Client: The target is a bacterial DUF2958 domain-containing protein: MELIPTNIEQRLPPLYATEHVKLGDKIVHVKLFTPWTNWTWFVIEYNPETRICWGLVEGHETEWGYFSLDEIEAVEGRGGLRIERDIHFSVSSVRRLVEQGEIRGLV

The starting antibody Fv is: VH: EVQLLQSGAELVRPGALVKLSCKASGFTFTRLAIHWVKQRPEQGLEWFGWILIYKNLAIYDPKFQGKASITADTSSNTAYLQLSSLTSEDTAVYYCAGNIPPRSNMEYWGQGTSVTVSS VL: DVLMTQTPLSLPVSLGDQASISCRSSQSFTFLGLSSFVEWYLQKPGQSPKLLIYKTSNRASGVPDRFSGSGSGTDFTLKISRVEAEDLGVYYCFQSSYELFTFGGGTKLEIK

Co-folded model of the target and the binder:
């Protein structure tokens, strides 16, 4: 599957574009996940030329950071599984995702 | 909330085949993944396979390849486990357990189906 | 082949005691900075297993705060700060990482 399709790419702010936006008010446009374990990526900003994302990584801890879409696409799990885009994800603020329990809160 | 209801106990002879069912309700079946877990009498839990229903993709522990066949029927919201060439080693309780991606943990459990293989 | 080794196999306690259960994997997994997770399940007598802890330290819904999980690398721990009668049963760790879907051998929590 295409992890950041063109229609979503067009909506995504470029890197640094939301730096003045409060953390809770930042908008997550894409949720990526591993089907075989509990790793999740919440994409807030994206550079289509470098394919570098910025957002939240929900793994052992919740961390803000940069991550490479090329590296994510290269991941292969057990039985040939891939990291997927959650097609049931609705565009949401970080605050809403914390309230819904999708993200463990940001301290 | 997802509920998993498993079929009743089976008493079967060696060499036979058995097909166990796991009917899901309370959530969209095609968004589930269903795991199968074996527990021999007075023994621990052993994961041996799962099916990602939205992909129609079943994945097995290699030790169970050829022994187990995992399928799903979206028209009846039911996952199936077929066990072939039964031996006394297959006498166990078989659980189905479910997750809703993106979470991968087995959050929902069926009540288990007892399979007894007797000579 | 990766093994999940639990210690102890049997843990007799008095009600109100602290209990500590250890789980060790034979291999450490890190992939693209992604570390392994452990889940903890409780199987009470005559019941199906129930998820207690996911992502090593997150309590599942409805799980009391006397349960806590910790660990990293190959070493993981489940602690019960004050054991109650409803906590008795067999505890299993489970690794759901990139290459492993494996239960530990179990730890039976029982009254002295």
């Amino acid at each position: 599957m295409e992890l950041i399709p063109t229609n979503i790419e067009q909506r995504l702010p470029p890197l640094y574009a939301t730096e003045h936006v409060k953390l809770g008010d930042k908008i997550v446009h894409v949720k990526l996940f591993t089907p075989w374990t509990n790793w999740t990526w919440f994409v807030i900003e994206y550079n289509p030329e470098t394919r570098i994302c910025w957002g939240l990584v929900e793994g052992h801890e919740t961390e803000w950071g940069y991550f490479s879409l090329d590296e994510i696409e290269a991941v292969e799990g057990r039985g040939g599984l891939r990291i997927e885009r959650d097609i049931h994800f609705s565009v949401s603020s970080v605050r809403r995702l914390v309230e819904q329990g999708e993200i463990r809160g940001l301290v | 909330e997802v509920q998993l209801l498993q079929s009743g106990a089976e008493l079967v002879r060696p060499g036979a085949l058995v097909k166990l069912s796991c009917k899901a309700s309370g959530f969209t079946f095609t968004r589930l993944a269903i795991h199968w877990v074996k527990q021999r009498p007075e023994q621990g839990l052993e994961w041996f396979g799962w099916i990602l229903i939205y992909k129609n993709l079943a994945i097995y522990d290699p030790k169970f390849q050829g022994k187990a066949s995992i399928t799903a029927d979206t028209s009846s919201n039911t996952a199936y486990l077929q066990l072939s060439s039964l031996t006394s080693e297959d006498t166990a309780v078989y659980y189905c357990a479910g997750n809703i991606p993106p979470r991968s943990n087995m959050e929902y459990w069926g009540q288990g189906t007892s399979v007894t293989v007797s000579s | 082949d990766v093994l999940m080794t639990q210690t102890p196999l049997s843990l007799p306690v008095s009600l109100g005691d602290q209990a500590s259960i250890s789980c060790r994997s034979s291999q450490s997994f890190t992939f693209l900075g992604l570390s392994s997770f452990v889940e903890w399940y409780l199987q009470k007598p005559g019941q199906s297993p129930k998820l207690l802890i996911y992502k090593t330290s997150n309590r599942a819904s409805g799980v009391p705060d006397r349960f806590s999980g910790s660990g990293s690398g190959t070493d993981f721990t489940l602690k019960i700060s004050r054991v109650e009668a409803e906590d008795l049963g067999v505890y299993y760790c489970f690794q759901s990482s990139y290459e492993l879907f494996t239960f530990g051998g179990g730890t039976k929590l029982e009254i002295k």

Consultant: All structures and outcomes here are computed predictions, not measurements.

Client: Numbering each chain sequentially, the first variant combines light N58S and light S97D. Light Asn58 hydrogen-bonds to target Arg104, and light Ser97 grazes target Trp36. What happens?

Consultant: The pair is predicted to be helpful and becomes the current lead. Both new residues make only marginal contact, but light Ser96 gains a hydrogen bond to the backbone of target Trp36, so the benefit may be indirect.

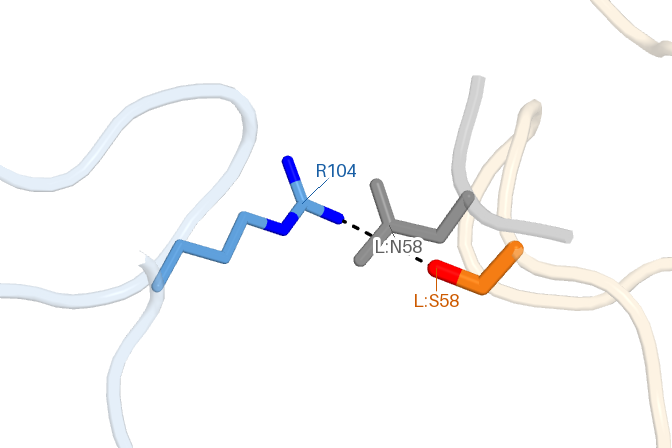
Light N58S beside target Arg104, with the old side chain gray, the new one orange and the target blue. Dashes in these pictures mark polar contacts in a single prediction; the discussion ignores those that don't recur across predictions.

Client: What about heavy Y54R with light F101Q? Heavy Tyr54 rests against target Glu84 and hydrogen-bonds to it, while light Phe101 lies against target Trp36 and Arg78.

Consultant: This is expected to be a weaker binder and is dropped. The arginine forms a salt bridge with target Glu84, but the glutamine hardly reaches the phenylalanine's partners. Lost aromatic packing may outweigh the new charge pair.

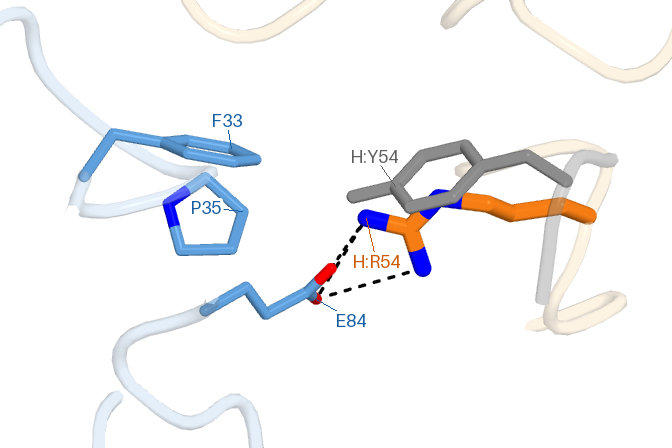
Heavy Y54R with target Phe33, Pro35 and Glu84.

Client: Heavy Lys55 forms a salt bridge with target Glu84, and the backbone of light Glu99 hydrogen-bonds to target Arg78. How do heavy K55L and light E99L fare?

Consultant: They bring a large predicted loss, with no reliable placement of the antibody. Removing charged groups from polar surroundings is a plausible cause, though neither substitution can be singled out.

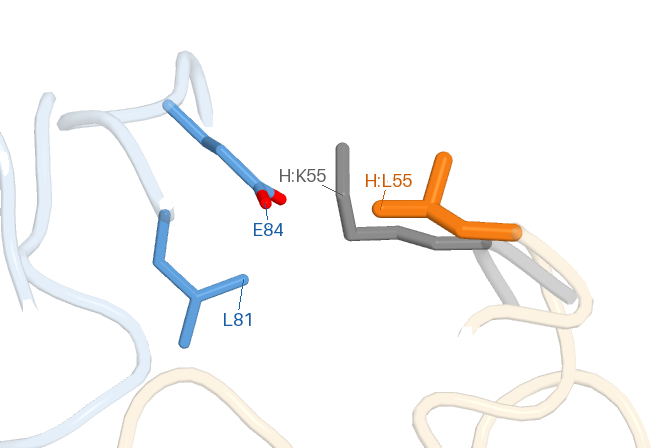
Heavy K55L, overlaid on the current lead's pose, with target Leu81 and Glu84.

Client: And heavy R31Y with light F37S? Heavy Arg31 touches and hydrogen-bonds to target His88; light Phe37 covers target Asn38, Trp39, Gly59 and His60.

Consultant: Together they are predicted to impair binding severely. The complex is too uncertain to read contacts from. Serine may be too small for that patch, but the tyrosine could also contribute.

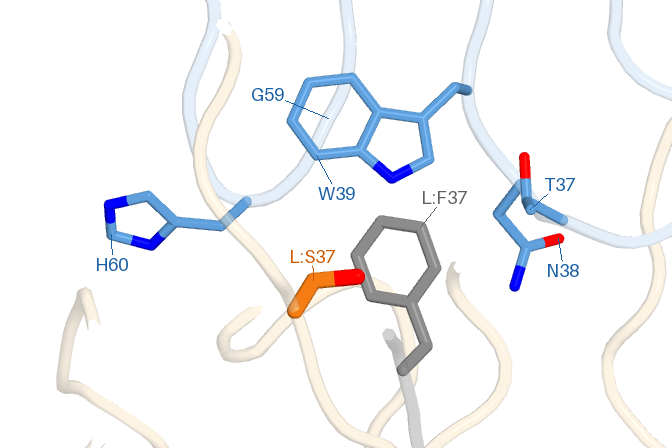
Light F37S with target Asn38, Trp39, Gly59 and His60.

Client: Next come heavy N105D and light S96D. Heavy Asn105 only brushes target Asn38, and light Ser96 bonds to the backbone of target Trp36.

Consultant: This is a predicted gain, and both join the current lead. Heavy Asp105 hydrogen-bonds to target Asn38, while light Asp96 contacts and hydrogen-bonds to target Thr37. Carboxylates probably suit this loop's hydrogen-bond donors, though the credit belongs to the pair.

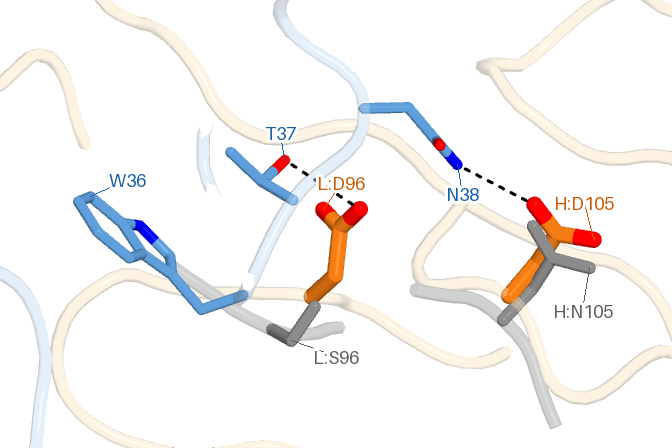
Light S96D and heavy N105D with target Trp36, Thr37 and Asn38.

Client: What does heavy R31N do alone, replacing the arginine that lies against target His88 and bonds to it?

Consultant: It is predicted to be harmful, so arginine stays. Asparagine keeps both the packing and the hydrogen bond, so the contacts don't explain the result.

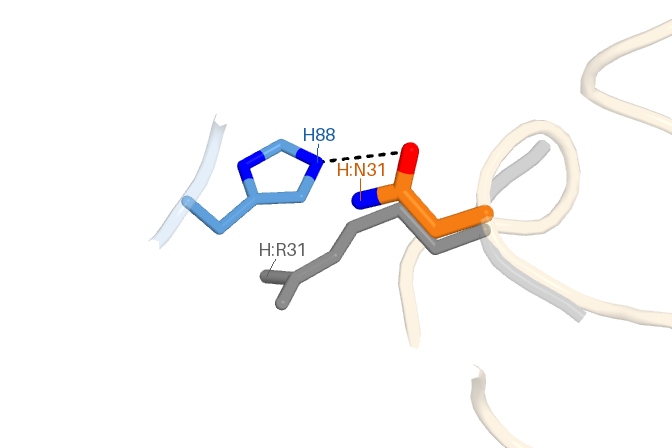
Heavy R31N beside target His88.

Client: Heavy Pro101 sits on target Phe33, and light Asp97 skims target Trp36. What of heavy P101Y plus light D97R?

Consultant: A much weaker binder is expected, and no dependable arrangement emerges. Tyrosine might crowd or reshape heavy CDR3, and the charge reversal might be unfavorable near target Arg78.

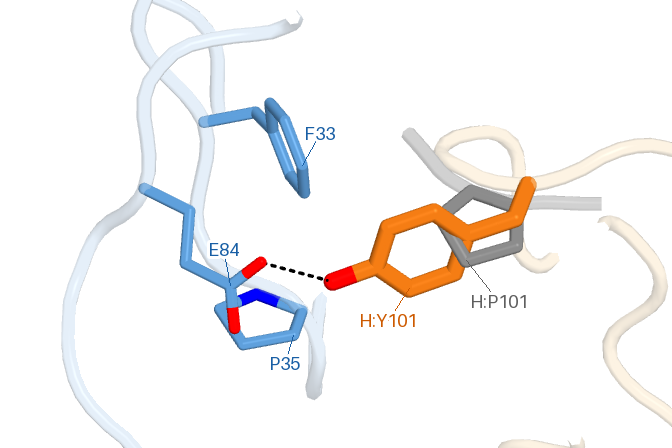
Heavy P101Y with target Phe33, Pro35 and Glu84.

Client: How about light Y54F? That framework tyrosine scarcely meets target Asn38.

Consultant: It is predicted to be harmless, but is not carried forward. Phenylalanine is just as peripheral, suggesting that the hydroxyl adds little.

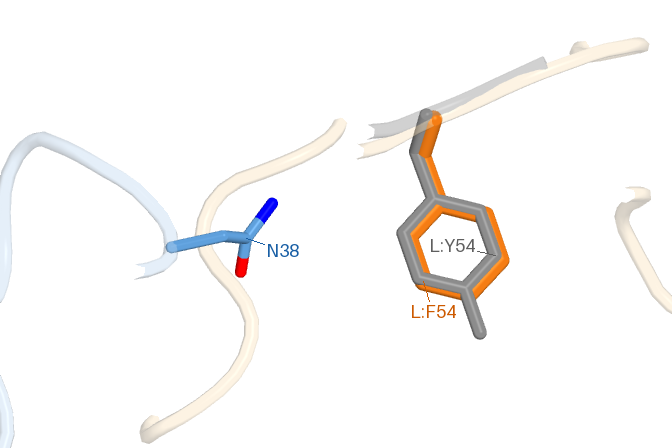
Light Y54F beside target Asn38.

Client: And light F37L, at the phenylalanine covering target Asn38, Trp39, Gly59 and His60?

Consultant: That is predicted to improve binding and enters the current lead. Leucine keeps those partners, and light Phe31 gains packing against target Thr34, Thr37 and Trp39, although some heavy-chain contacts around target Arg78 disappear. A less bulky hydrophobic residue may let light CDR1 settle closer.

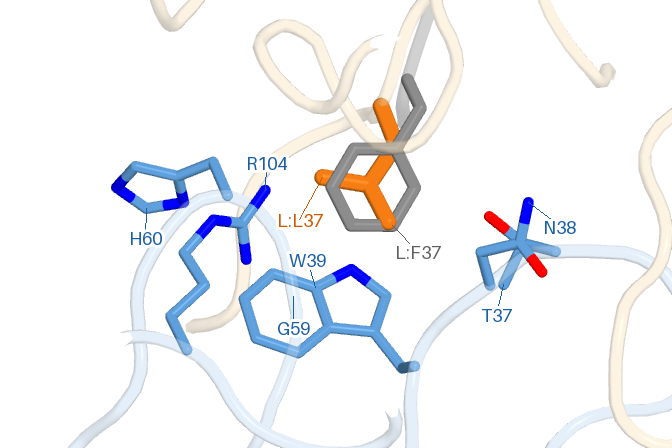
Light F37L with target Asn38, Trp39, Gly59 and His60.

Client: Light Tyr98 leans on target Gly77 and Arg78. What follows from light Y98H?

Consultant: Predicted binding is about the same, and the current lead stands. Histidine barely reaches target Arg78, and light Glu99 loses hydrogen bonds to the target backbone at Arg78 and Gly80. The tyrosine's packing seems dispensable.

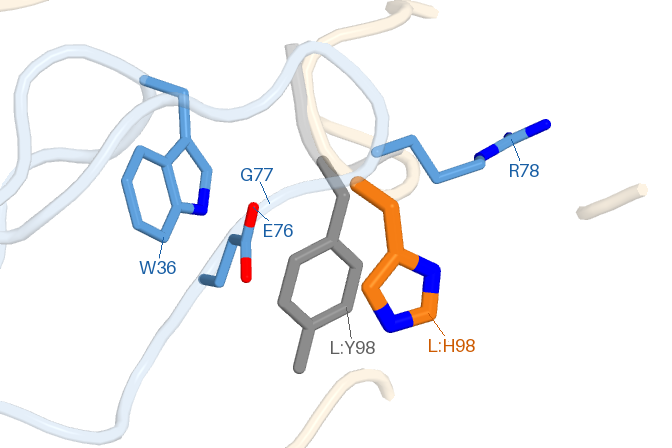
Light Y98H with target Trp36, Glu76, Gly77 and Arg78.

Client: Consider heavy P102A with light S57T. Heavy Pro102 nestles against target Lys31, Phe33 and Asp86; light Ser57 hydrogen-bonds to target Arg104 and the backbone of target His60.

Consultant: The predicted loss is large, leaving no trustworthy picture of the complex. Alanine may sacrifice proline's fit and rigidity, or threonine's extra methyl may interfere; this variant cannot separate the two.

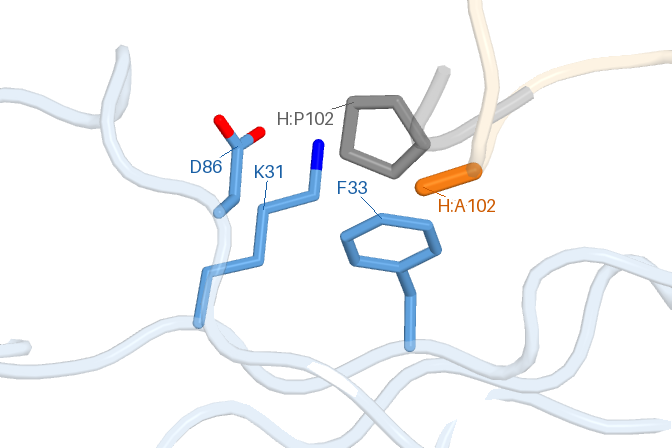
Heavy P102A with target Lys31, Phe33 and Asp86.

Client: What about light S58I and light Y98G? In the current lead, light Ser58 hydrogen-bonds to target Arg104, and light Tyr98 contacts target Gly77 and Arg78.

Consultant: The pair is predicted to be neutral and is not kept. Isoleucine rests against target Arg104, while glycine makes a backbone-to-backbone hydrogen bond with target Arg78. Both positions appear tolerant, though opposing effects could cancel.

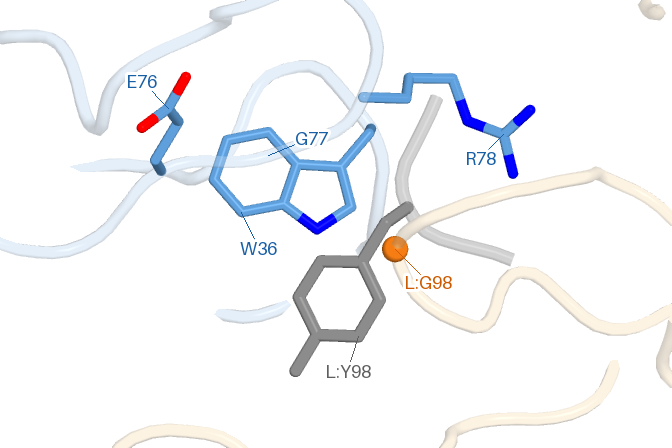
Light Y98G with target Trp36, Glu76, Gly77 and Arg78.

Client: Light Leu37 spans target Asn38, Trp39, Gly59 and His60. How does light L37V compare?

Consultant: Weaker binding is expected, so leucine remains. Valine still touches target Gly59 and His60 but loses Asn38 and Trp39, and light Phe31 gives up target Thr34 and Thr37. Valine is probably too short to bridge the patch.

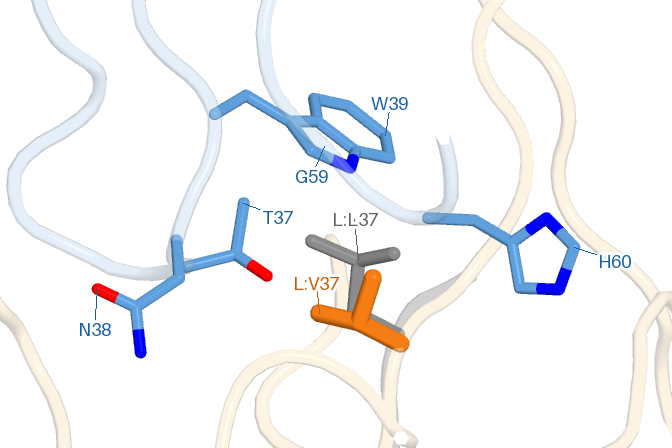
Light L37V with target Asn38, Trp39, Gly59 and His60.

Client: And light S58D, replacing the serine that bonds to target Arg104?

Consultant: No real change is predicted, and serine stays. Aspartate forms a salt bridge with target Arg104 but sits near the negative target Glu58, while light Ser57 loses its hydrogen bonds to the target. These effects may offset each other.

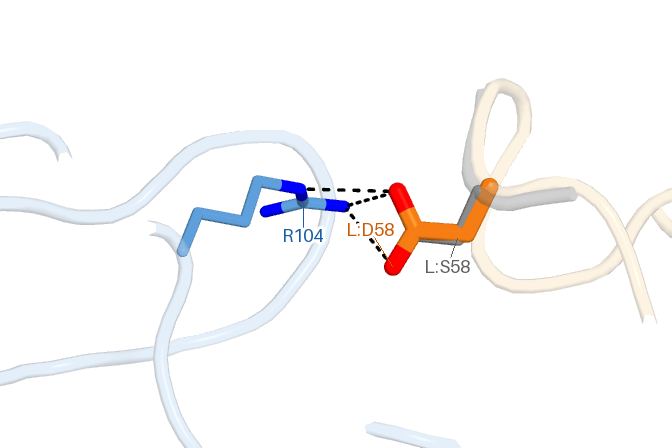
Light S58D beside target Arg104.

Client: What does light L37H do, where leucine meets target Asn38, Trp39, Gly59 and His60?

Consultant: It is predicted to be very harmful. Histidine hydrogen-bonds to the backbone of target Asn38 and keeps most of the packing, but loses target Trp39. Light Asp97 also loses a salt bridge that it makes with target Arg78 in the current lead. A polar ring likely suits this site poorly.

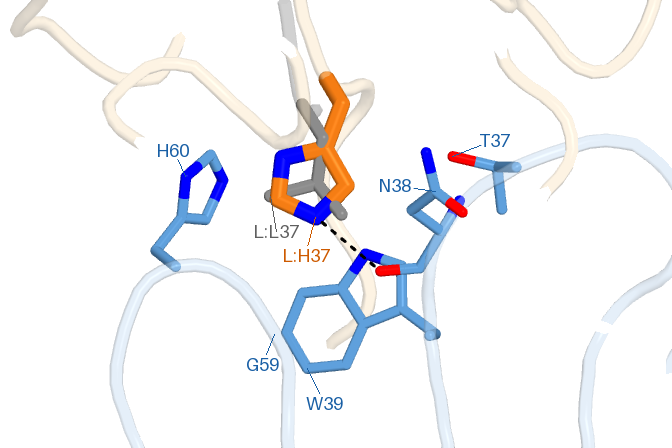
Light L37H with target Asn38, Trp39, Gly59 and His60.

Client: Which design comes out best overall?

Consultant: The one carrying heavy N105D and light F37L, N58S, S96D and S97D. It has a confidently modelled interface and is expected to be a far stronger binder than the start: VH: EVQLLQSGAELVRPGALVKLSCKASGFTFTRLAIHWVKQRPEQGLEWFGWILIYKNLAIYDPKFQGKASITADTSSNTAYLQLSSLTSEDTAVYYCAGNIPPRSDMEYWGQGTSVTVSS VL: DVLMTQTPLSLPVSLGDQASISCRSSQSFTFLGLSSLVEWYLQKPGQSPKLLIYKTSSRASGVPDRFSGSGSGTDFTLKISRVEAEDLGVYYCFQDDYELFTFGGGTKLEIK

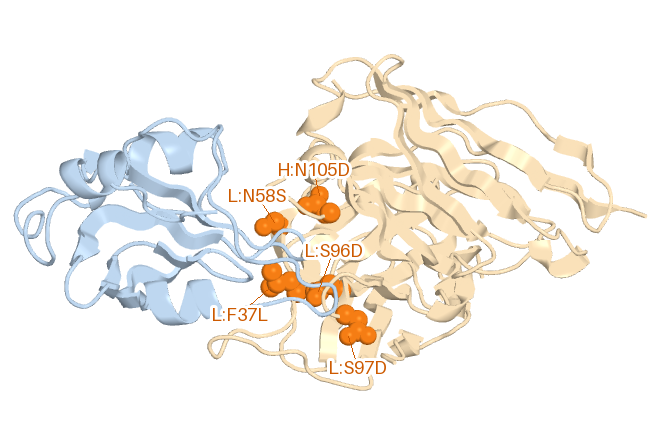
The final complex, with the target pale blue, the binder pale orange and the side chains that differ from the start as orange spheres.

Client: So what does this target want from a binder?

Consultant: The predictions favor a mix of polar and hydrophobic partners around the target loop from Trp36 to Trp39. Aspartates at heavy 105 and light 96, assessed only together, accept hydrogen bonds from target Asn38 and Thr37. Heavy Trp50 and light Phe101 lie against target Trp36. The clearest preference is at light 37, for a hydrophobic side chain that reaches target Trp39, with leucine ahead of phenylalanine.

They also favor keeping heavy Arg31 against target His88. Paired substitutions suggest, less directly, preserving heavy Pro101 and Pro102 on target Phe33, heavy Tyr54 and Lys55 at target Glu84, and light Asp97 and Glu99 around target Arg78. Light 54, 58 and 98 appear more forgiving.

The predictions argue against short or polar residues at light 37, and against trading away packing for a new salt bridge or hydrogen bond.